Mutating a minibinder against a DUF4303 protein

The target is a DUF4303 domain-containing protein, or possibly one domain of it, from a Planctomycetaceae bacterium. Its sequence is: MTIDATLTELIYDSSVRAFRHWRTANPTERVFAFALSTLDDAIYVNANVNSEESHRRRLAERNLEPDSAYGRETKWGPWEWENEYTGQVHFAPVDERLKQMYEHCADGEFGRFRTTVFDSMLQALLKLRENSIVTNNGDPTGIVMFATIYDSFDAESLHRKSAELLNAPDIISELISVIGG

The binder is a 94-residue minibinder that starts as: MSKIILNLTVKLIKIDGKDHVLVRFEDGTEKIVEVRPPGLAKVIKDPNGPRLFVRILSDKKVKISARARNENGKLKYGEKEVDADGVPYTIVIK

Predicted complex (target, then binder):
Amino acid sequence: MTIDATLTELIYDSSVRAFRHWRTANPTERVFAFALSTLDDAIYVNANVNSEESHRRRLAERNLEPDSAYGRETKWGPWEWENEYTGQVHFAPVDERLKQMYEHCADGEFGRFRTTVFDSMLQALLKLRENSIVTNNGDPTGIVMFATIYDSFDAESLHRKSAELLNAPDIISELISVIGG
Amino acid sequence: MSKIILNLTVKLIKIDGKDHVLVRFEDGTEKIVEVRPPGLAKVIKDPNGPRLFVRILSDKKVKISARARNENGKLKYGEKEVDADGVPYTIVIK
Repeated sequence: MTIDATLTELIYDSSVRAFRHWRTANPTERVFAFALSTLDDAIYVNANVNSEESHRRRLAERNLEPDSAYGRETKWGPWEWENEYTGQVHFAPVDERLKQMYEHCADGEFGRFRTTVFDSMLQALLKLRENSIVTNNGDPTGIVMFATIYDSFDAESLHRKSAELLNAPDIISELISVIGG
Repeated sequence: MSKIILNLTVKLIKIDGKDHVLVRFEDGTEKIVEVRPPGLAKVIKDPNGPRLFVRILSDKKVKISARARNENGKLKYGEKEVDADGVPYTIVIK
């Protein structure tokens, strides 16, 4: 496992600013999930927030039953969330670092670059957890954290691995069932 | 093994100087979605149906990634790189 220390720190700092940005705009909402998302080629990282209130609004907007297959997809797939790409402006330094890393990626090393980005995302999420950044009124309890990929076959793998790494088993059972089907 | 099949066309268009994708489904439904950085549009025809991600690869090519759940609720995936020229394509989700 290889991380990029600079990328990890940039993702962490950007995530702190993104969560605080979201919390300032939504002072009374109860967050239950925070996720980092990337794309198949790993050249972009974003933060996403799901809250009880925003999730209920999204289900109502789409006429989805919460226990239906797509209601559950909506709960745990950041591409469905009202607060997708939270604080995207704060991720400009991450995007610049990713471009630099990609431009210097030698032929045949794209797989290593991609894995380095994923591992750096996971390390940044661990740091967010360790420092209790994502909270409800200072309480980090019960908040699920994970990473995923929007447009790739191996989204399930990163989604599952990150959820299992970052969270106590008793708060991820629904997410794990949604990922696996 | 159940398959989910999508027949669609895709075009890249500009509206007010901003990139958009136009997706036309077999039943005539059209969705026009603004492309967001880094060149991705998310297209949903029916909230209880497949999710499409259209990633811009070049000025003429896109990758269409589709995710859907079969009758048992199990997640299935399909993808295809296509020319964004409005010619019909089939995406198999399995």

The site is mostly loops and helices. It mixes acidic target residues (Asp40, Asp41, Glu73, Glu80, Glu84, Asp151) with aromatic ones (Tyr70, Trp79, Tyr150, Phe153). All structures and outcomes here are computed, so they are plausible estimates and not measurements. Each variant is made from the best design so far and compared with it, and only improvements are carried forward.

Is binding better after G49L, or not? Not; it is predicted to be worse. The binder's loop glycine only grazes target Tyr70. With leucine, the backbone there hydrogen bonds to Tyr70, but binder Arg69 loses its hold on target Ala69 and Tyr70, which may be the greater cost.

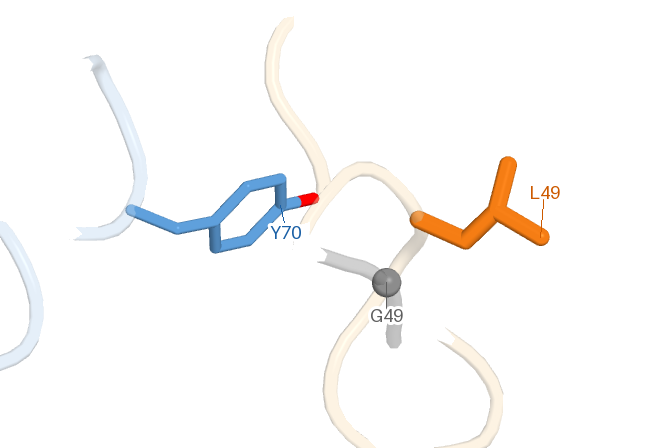
G49L beside target Tyr70, with the old residue gray, the new one orange and the target blue. Here and below, any dashes link polar atoms that lie close in one sampled model; a bond that most other predictions lack is treated as absent in the text.

What would you expect R51L to do to binding? Probably weaken it greatly, by the prediction. Binder Arg51, on strand 5, lies against target Tyr70 and forms a salt bridge with Glu80. Leucine escapes the like charge of target Arg62 and touches Trp79, but that apparently cannot replace what arginine supplies.

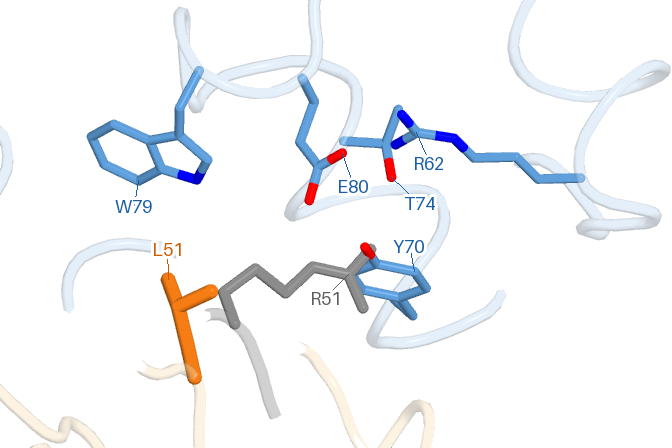
R51L with target Arg62, Tyr70, Trp79 and Glu80.

Is the R67M variant worth synthesizing for tighter binding? No, it is expected to bind worse. On strand 6, binder Arg67 rests on target Trp79 and pairs with Glu73. Methionine keeps only the Trp79 contact, suggesting that the charge matters. Binder Arg55 also loses its salt bridge to target Asp151.

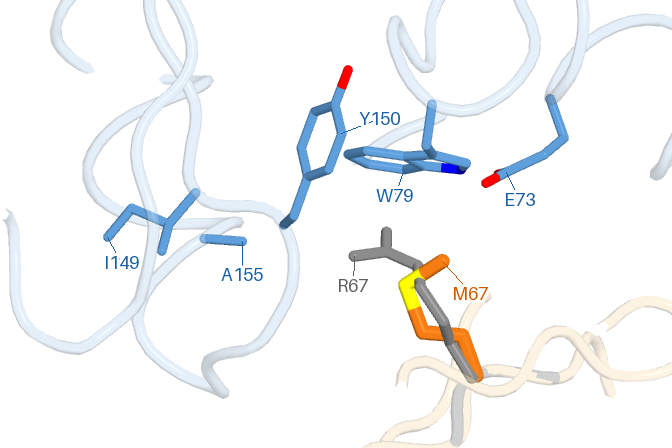
R67M with target Glu73 and Trp79.

How does K63I fare against the best design so far? It is predicted to fare worse. Binder Lys63, on strand 6, bridges target Asp40 and Asp151 and hydrogen bonds to the latter's backbone. Isoleucine, shorter and uncharged, finds no lasting contact in this acidic patch.

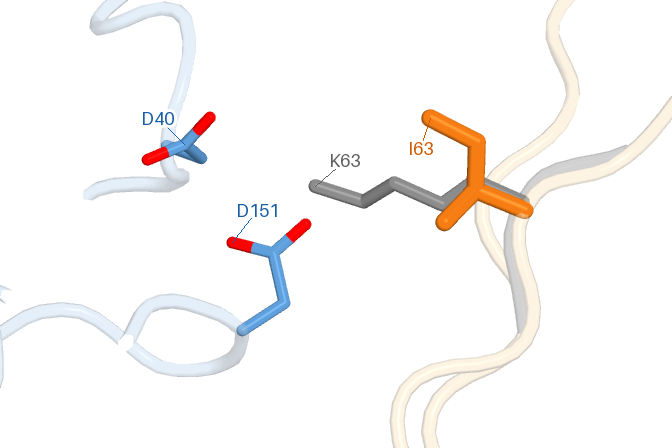
K63I with target Asp40 and Asp151.

Does R67D compromise binding? Yes, severely, according to the prediction. The binder can no longer be placed reliably, so its new contacts are unknown. A likely cause is that aspartate repels target Glu73, which arginine attracts.

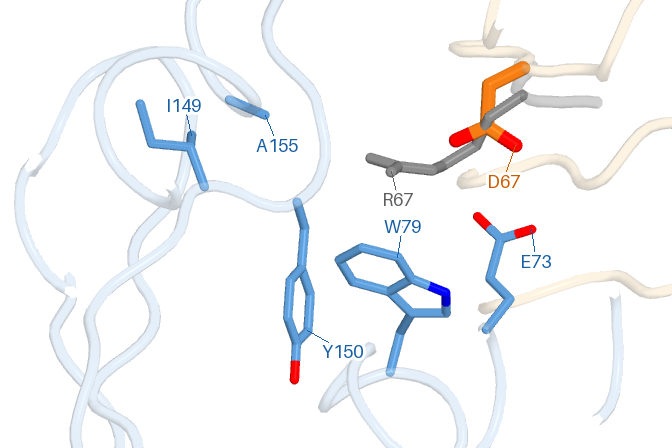
R67D with target Glu73 and Trp79.

Is R51F deleterious to binding? Yes, it is predicted to be highly so. Like leucine, phenylalanine settles against target Trp79 and gives up Tyr70 and Glu80. Binder Pro47 also parts from target Arg62 and Leu64. Both hydrophobic replacements point to a need for the salt bridge.

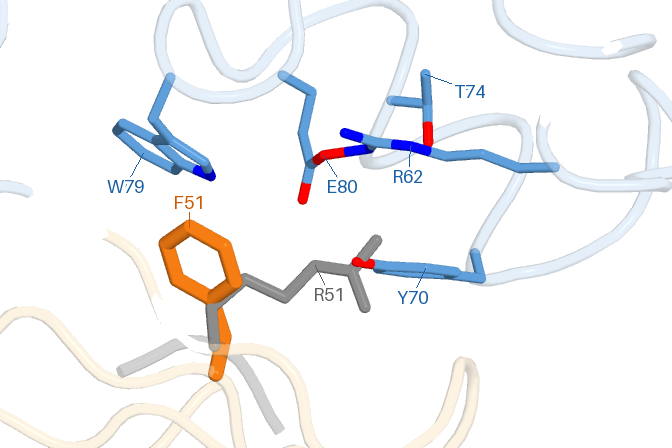
R51F with target Arg62, Tyr70, Trp79 and Glu80.

Is binding better after R67I, or not? Not; computed binding is worse. Isoleucine, like methionine, retains target Trp79 but cannot pair with Glu73. No other contact changes, which strengthens the case for a positive charge here.

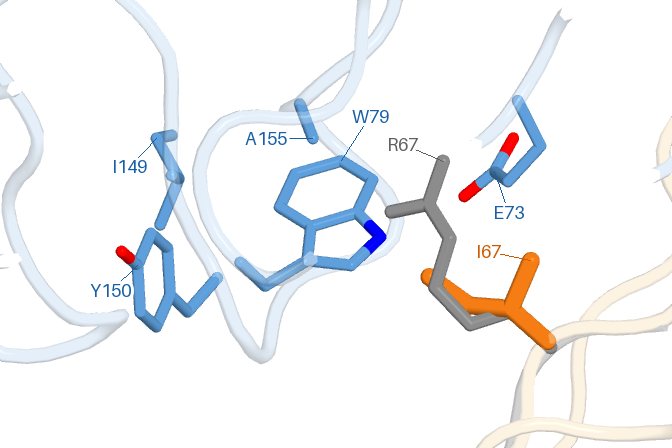
R67I with target Glu73 and Trp79.

What should Y77F do to binding, if anything? Next to nothing is predicted. Binder Tyr77, on strand 7, touches target Asp151, Ser152 and Phe153 and hydrogen bonds to the backbone of the first two. Phenylalanine keeps just Phe153, while binder Ser65 gains a bond to the Asp151 backbone. The hydroxyl seems dispensable, perhaps because serine compensates.

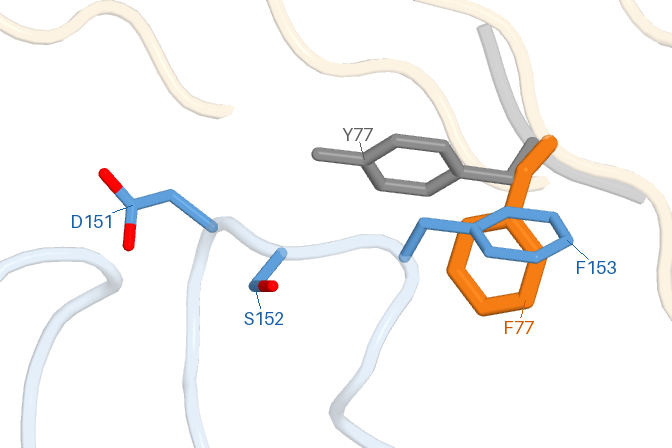
Y77F with target Asp151, Ser152 and Phe153.

Is P38V worth making if the goal is tighter binding? Probably not; modelled binding looks unchanged. In this binder loop, proline and valine both nestle against target Leu39 and Tyr44, so either small nonpolar side chain appears to serve.

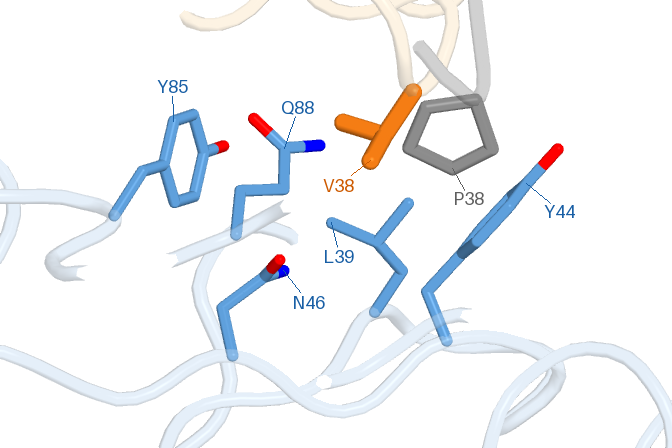
P38V with target Leu39, Tyr44 and Tyr85.

How does N48G compare with the best design so far? It fares worse in the prediction. Binder Asn48 only brushes target Asn63, Leu64, Ser68 and Tyr70, and glycine still brushes Leu64 and Tyr70. Such faint contacts do not explain the result, though glycine may loosen this loop.

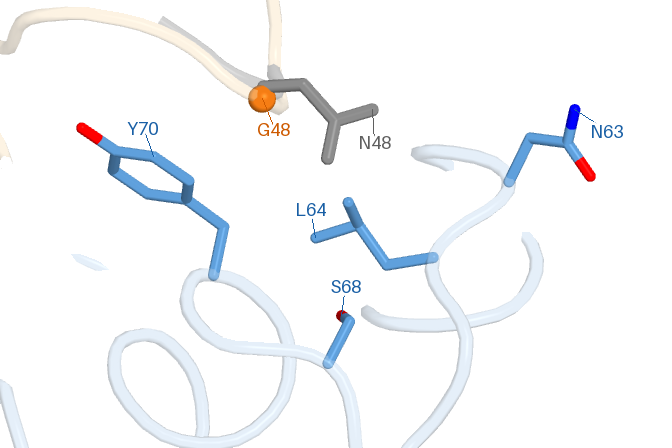
N48G with target Asn63, Leu64, Ser68 and Tyr70.

Does R55M compromise binding? Yes, it is expected to. On strand 5, binder Arg55 leans on target Leu39 and forms salt bridges with Asp41 and Asp151. Methionine preserves only the nonpolar contact, and binder Lys63 loses part of its grip on Asp151. These acidic loops again seem to need a positive partner.

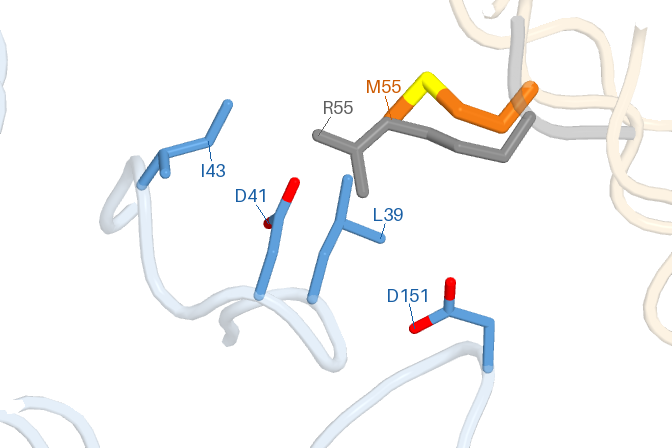
R55M with target Leu39, Asp41 and Asp151.

Is R36L deleterious to binding? No, it is predicted to be advantageous, and the mutation is carried forward. In a binder loop, Arg36 pairs with target Glu84 and lies against Tyr85, whereas leucine scarcely reaches Tyr85. The contacts do not account for the gain, although binder Lys42 also pairs with Glu84 and may make the arginine expendable.

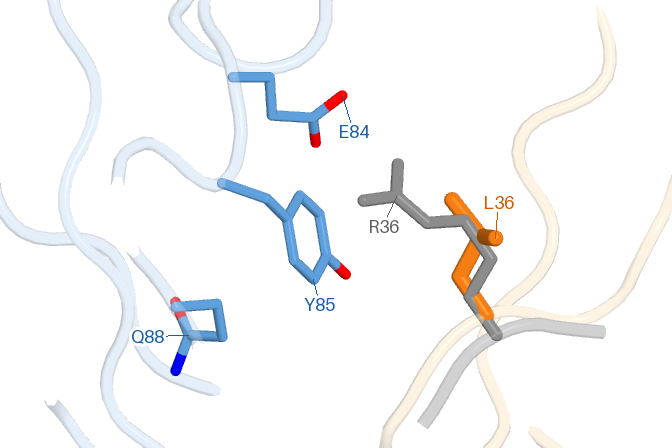
R36L with target Glu84, Tyr85 and Gln88.

Is binding better after F53H, or not? Not; it is predicted to be far worse. Binder Phe53, on strand 5, sits against target Trp79 and Tyr150. Histidine keeps both and adds a hydrogen bond to target Asp151, but binder Arg55 and Lys63 lose contacts with that aspartate. The polar ring may compete with its neighbors and suit the aromatic surface less well.

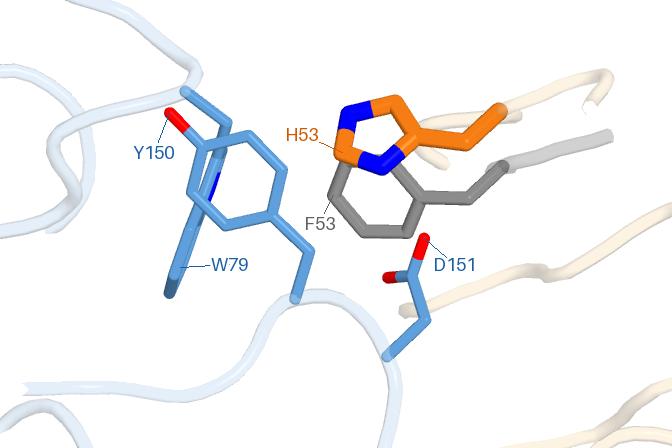
F53H with target Trp79, Tyr150 and Asp151.

What would you expect from S65T? Probably nothing, as computed binding is about the same. On strand 6, threonine touches target Asp151 just as serine does. Binder Lys63 and Tyr77 give up some contact with that residue, at no evident net cost.

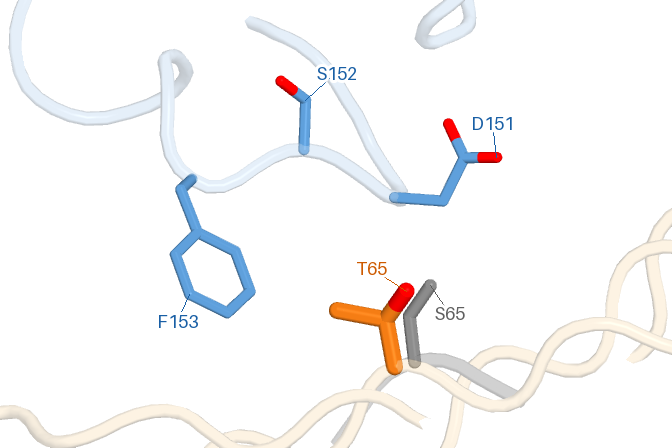
S65T with target Asp151, Ser152 and Phe153.

Is the R69H variant worth synthesizing? Likely yes, since predicted binding improves, and the mutation joins R36L. Binder Arg69, on strand 6, reaches target Ala69, Tyr70 and Val178 and forms a salt bridge with Glu73. Histidine keeps only Ala69 and Tyr70, hydrogen bonding to the Ala69 backbone. Meanwhile binder Lys74 bonds to the backbone of target Ser177, and binder Leu75 meets target Glu73 and Trp79. The shorter side chain may let strand 7 approach.

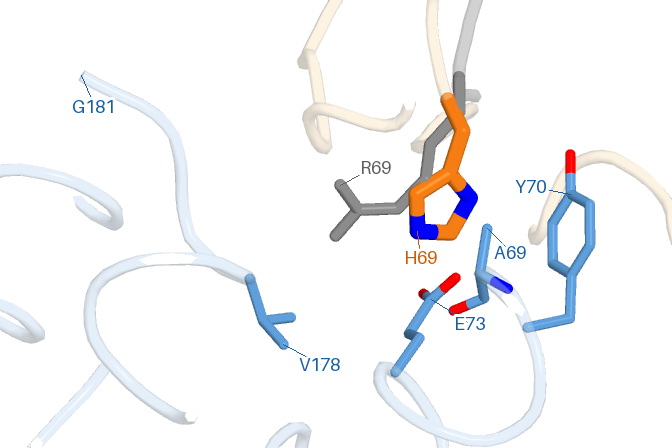
R69H with target Ala69, Tyr70, Glu73 and Val178.

How does Y77Q fare against the best design so far? Far worse, in the prediction. Glutamine still touches target Phe153 and bonds to the Ser152 backbone, but loses Asp151. Since phenylalanine is tolerated in the starting design without either of tyrosine's hydrogen bonds, the aromatic ring is probably what counts.

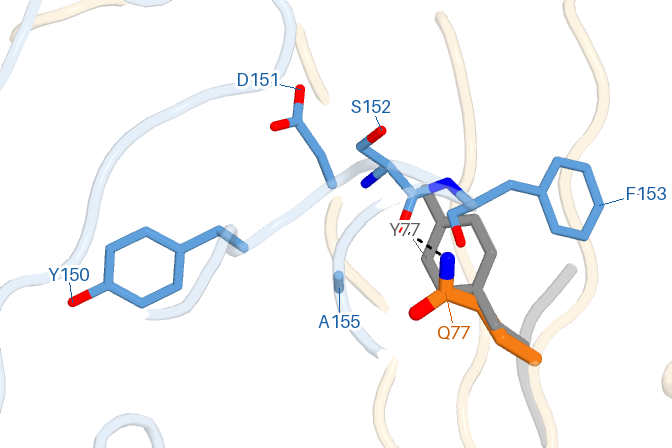
Y77Q with target Asp151, Ser152 and Phe153.

Does H69V compromise binding? No, it is a predicted improvement and is kept. Valine gives up histidine's hydrogen bond to target Ala69, but fits against Ala69, Tyr70 and Glu73 while its backbone bonds to Tyr70. Binder Arg51 regains target Tyr70 and adds a salt bridge to Glu73, perhaps because the compact valine leaves room.

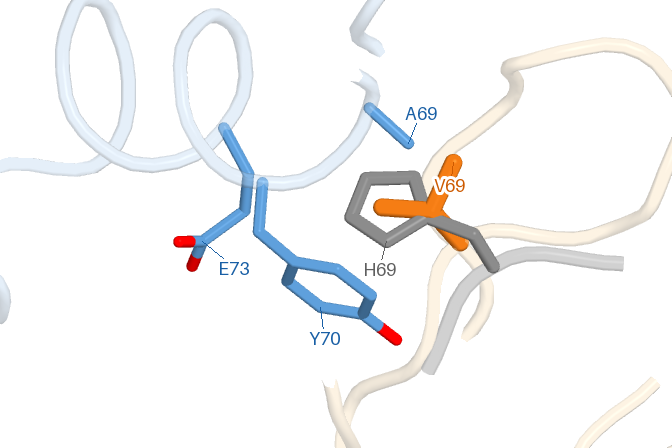
H69V with target Ala69, Tyr70 and Glu73.

The best design overall carries R36L and R69V, the latter reached by way of histidine, and is predicted to bind far better than the start. Its sequence is: MSKIILNLTVKLIKIDGKDHVLVRFEDGTEKIVEVLPPGLAKVIKDPNGPRLFVRILSDKKVKISARAVNENGKLKYGEKEVDADGVPYTIVIK

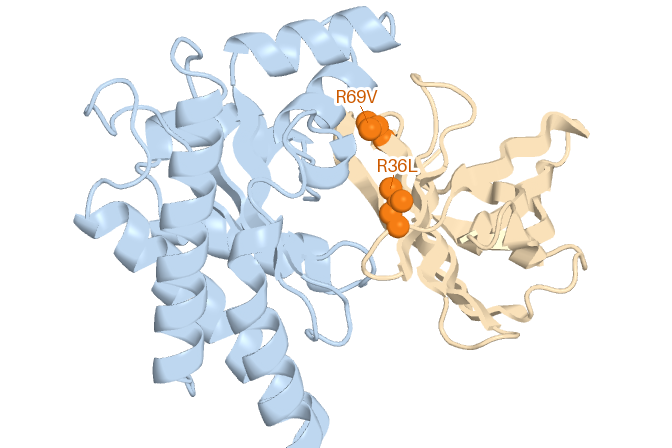
The final complex, with the target pale blue, the binder pale orange and the side chains that differ from the start as orange spheres.

The predictions favor a binder that meets this target's acids with positive side chains: Arg51 for target Glu73 and Glu80, and Arg55 and Lys63 for the cluster of Asp40, Asp41 and Asp151. Arginine is also preferred at binder position 67, although in the final design it rests on target Trp79 and bonds to the backbone of Ile149 and Tyr150 instead of pairing with Glu73. Aromatic rings are favored at binder position 53, against target Trp79 and Tyr150, and at 77, against Phe153.

Elsewhere on the binder, the predictions prefer compact valine at 69 and leucine at 36 to arginine, so not every salt bridge is worth keeping, and they tolerate conservative changes at 38 and 65. They advise against nonpolar replacements at 51, 55, 63 and 67, an acid at 67, histidine at 53, glutamine at 77, and the loop mutations N48G and G49L.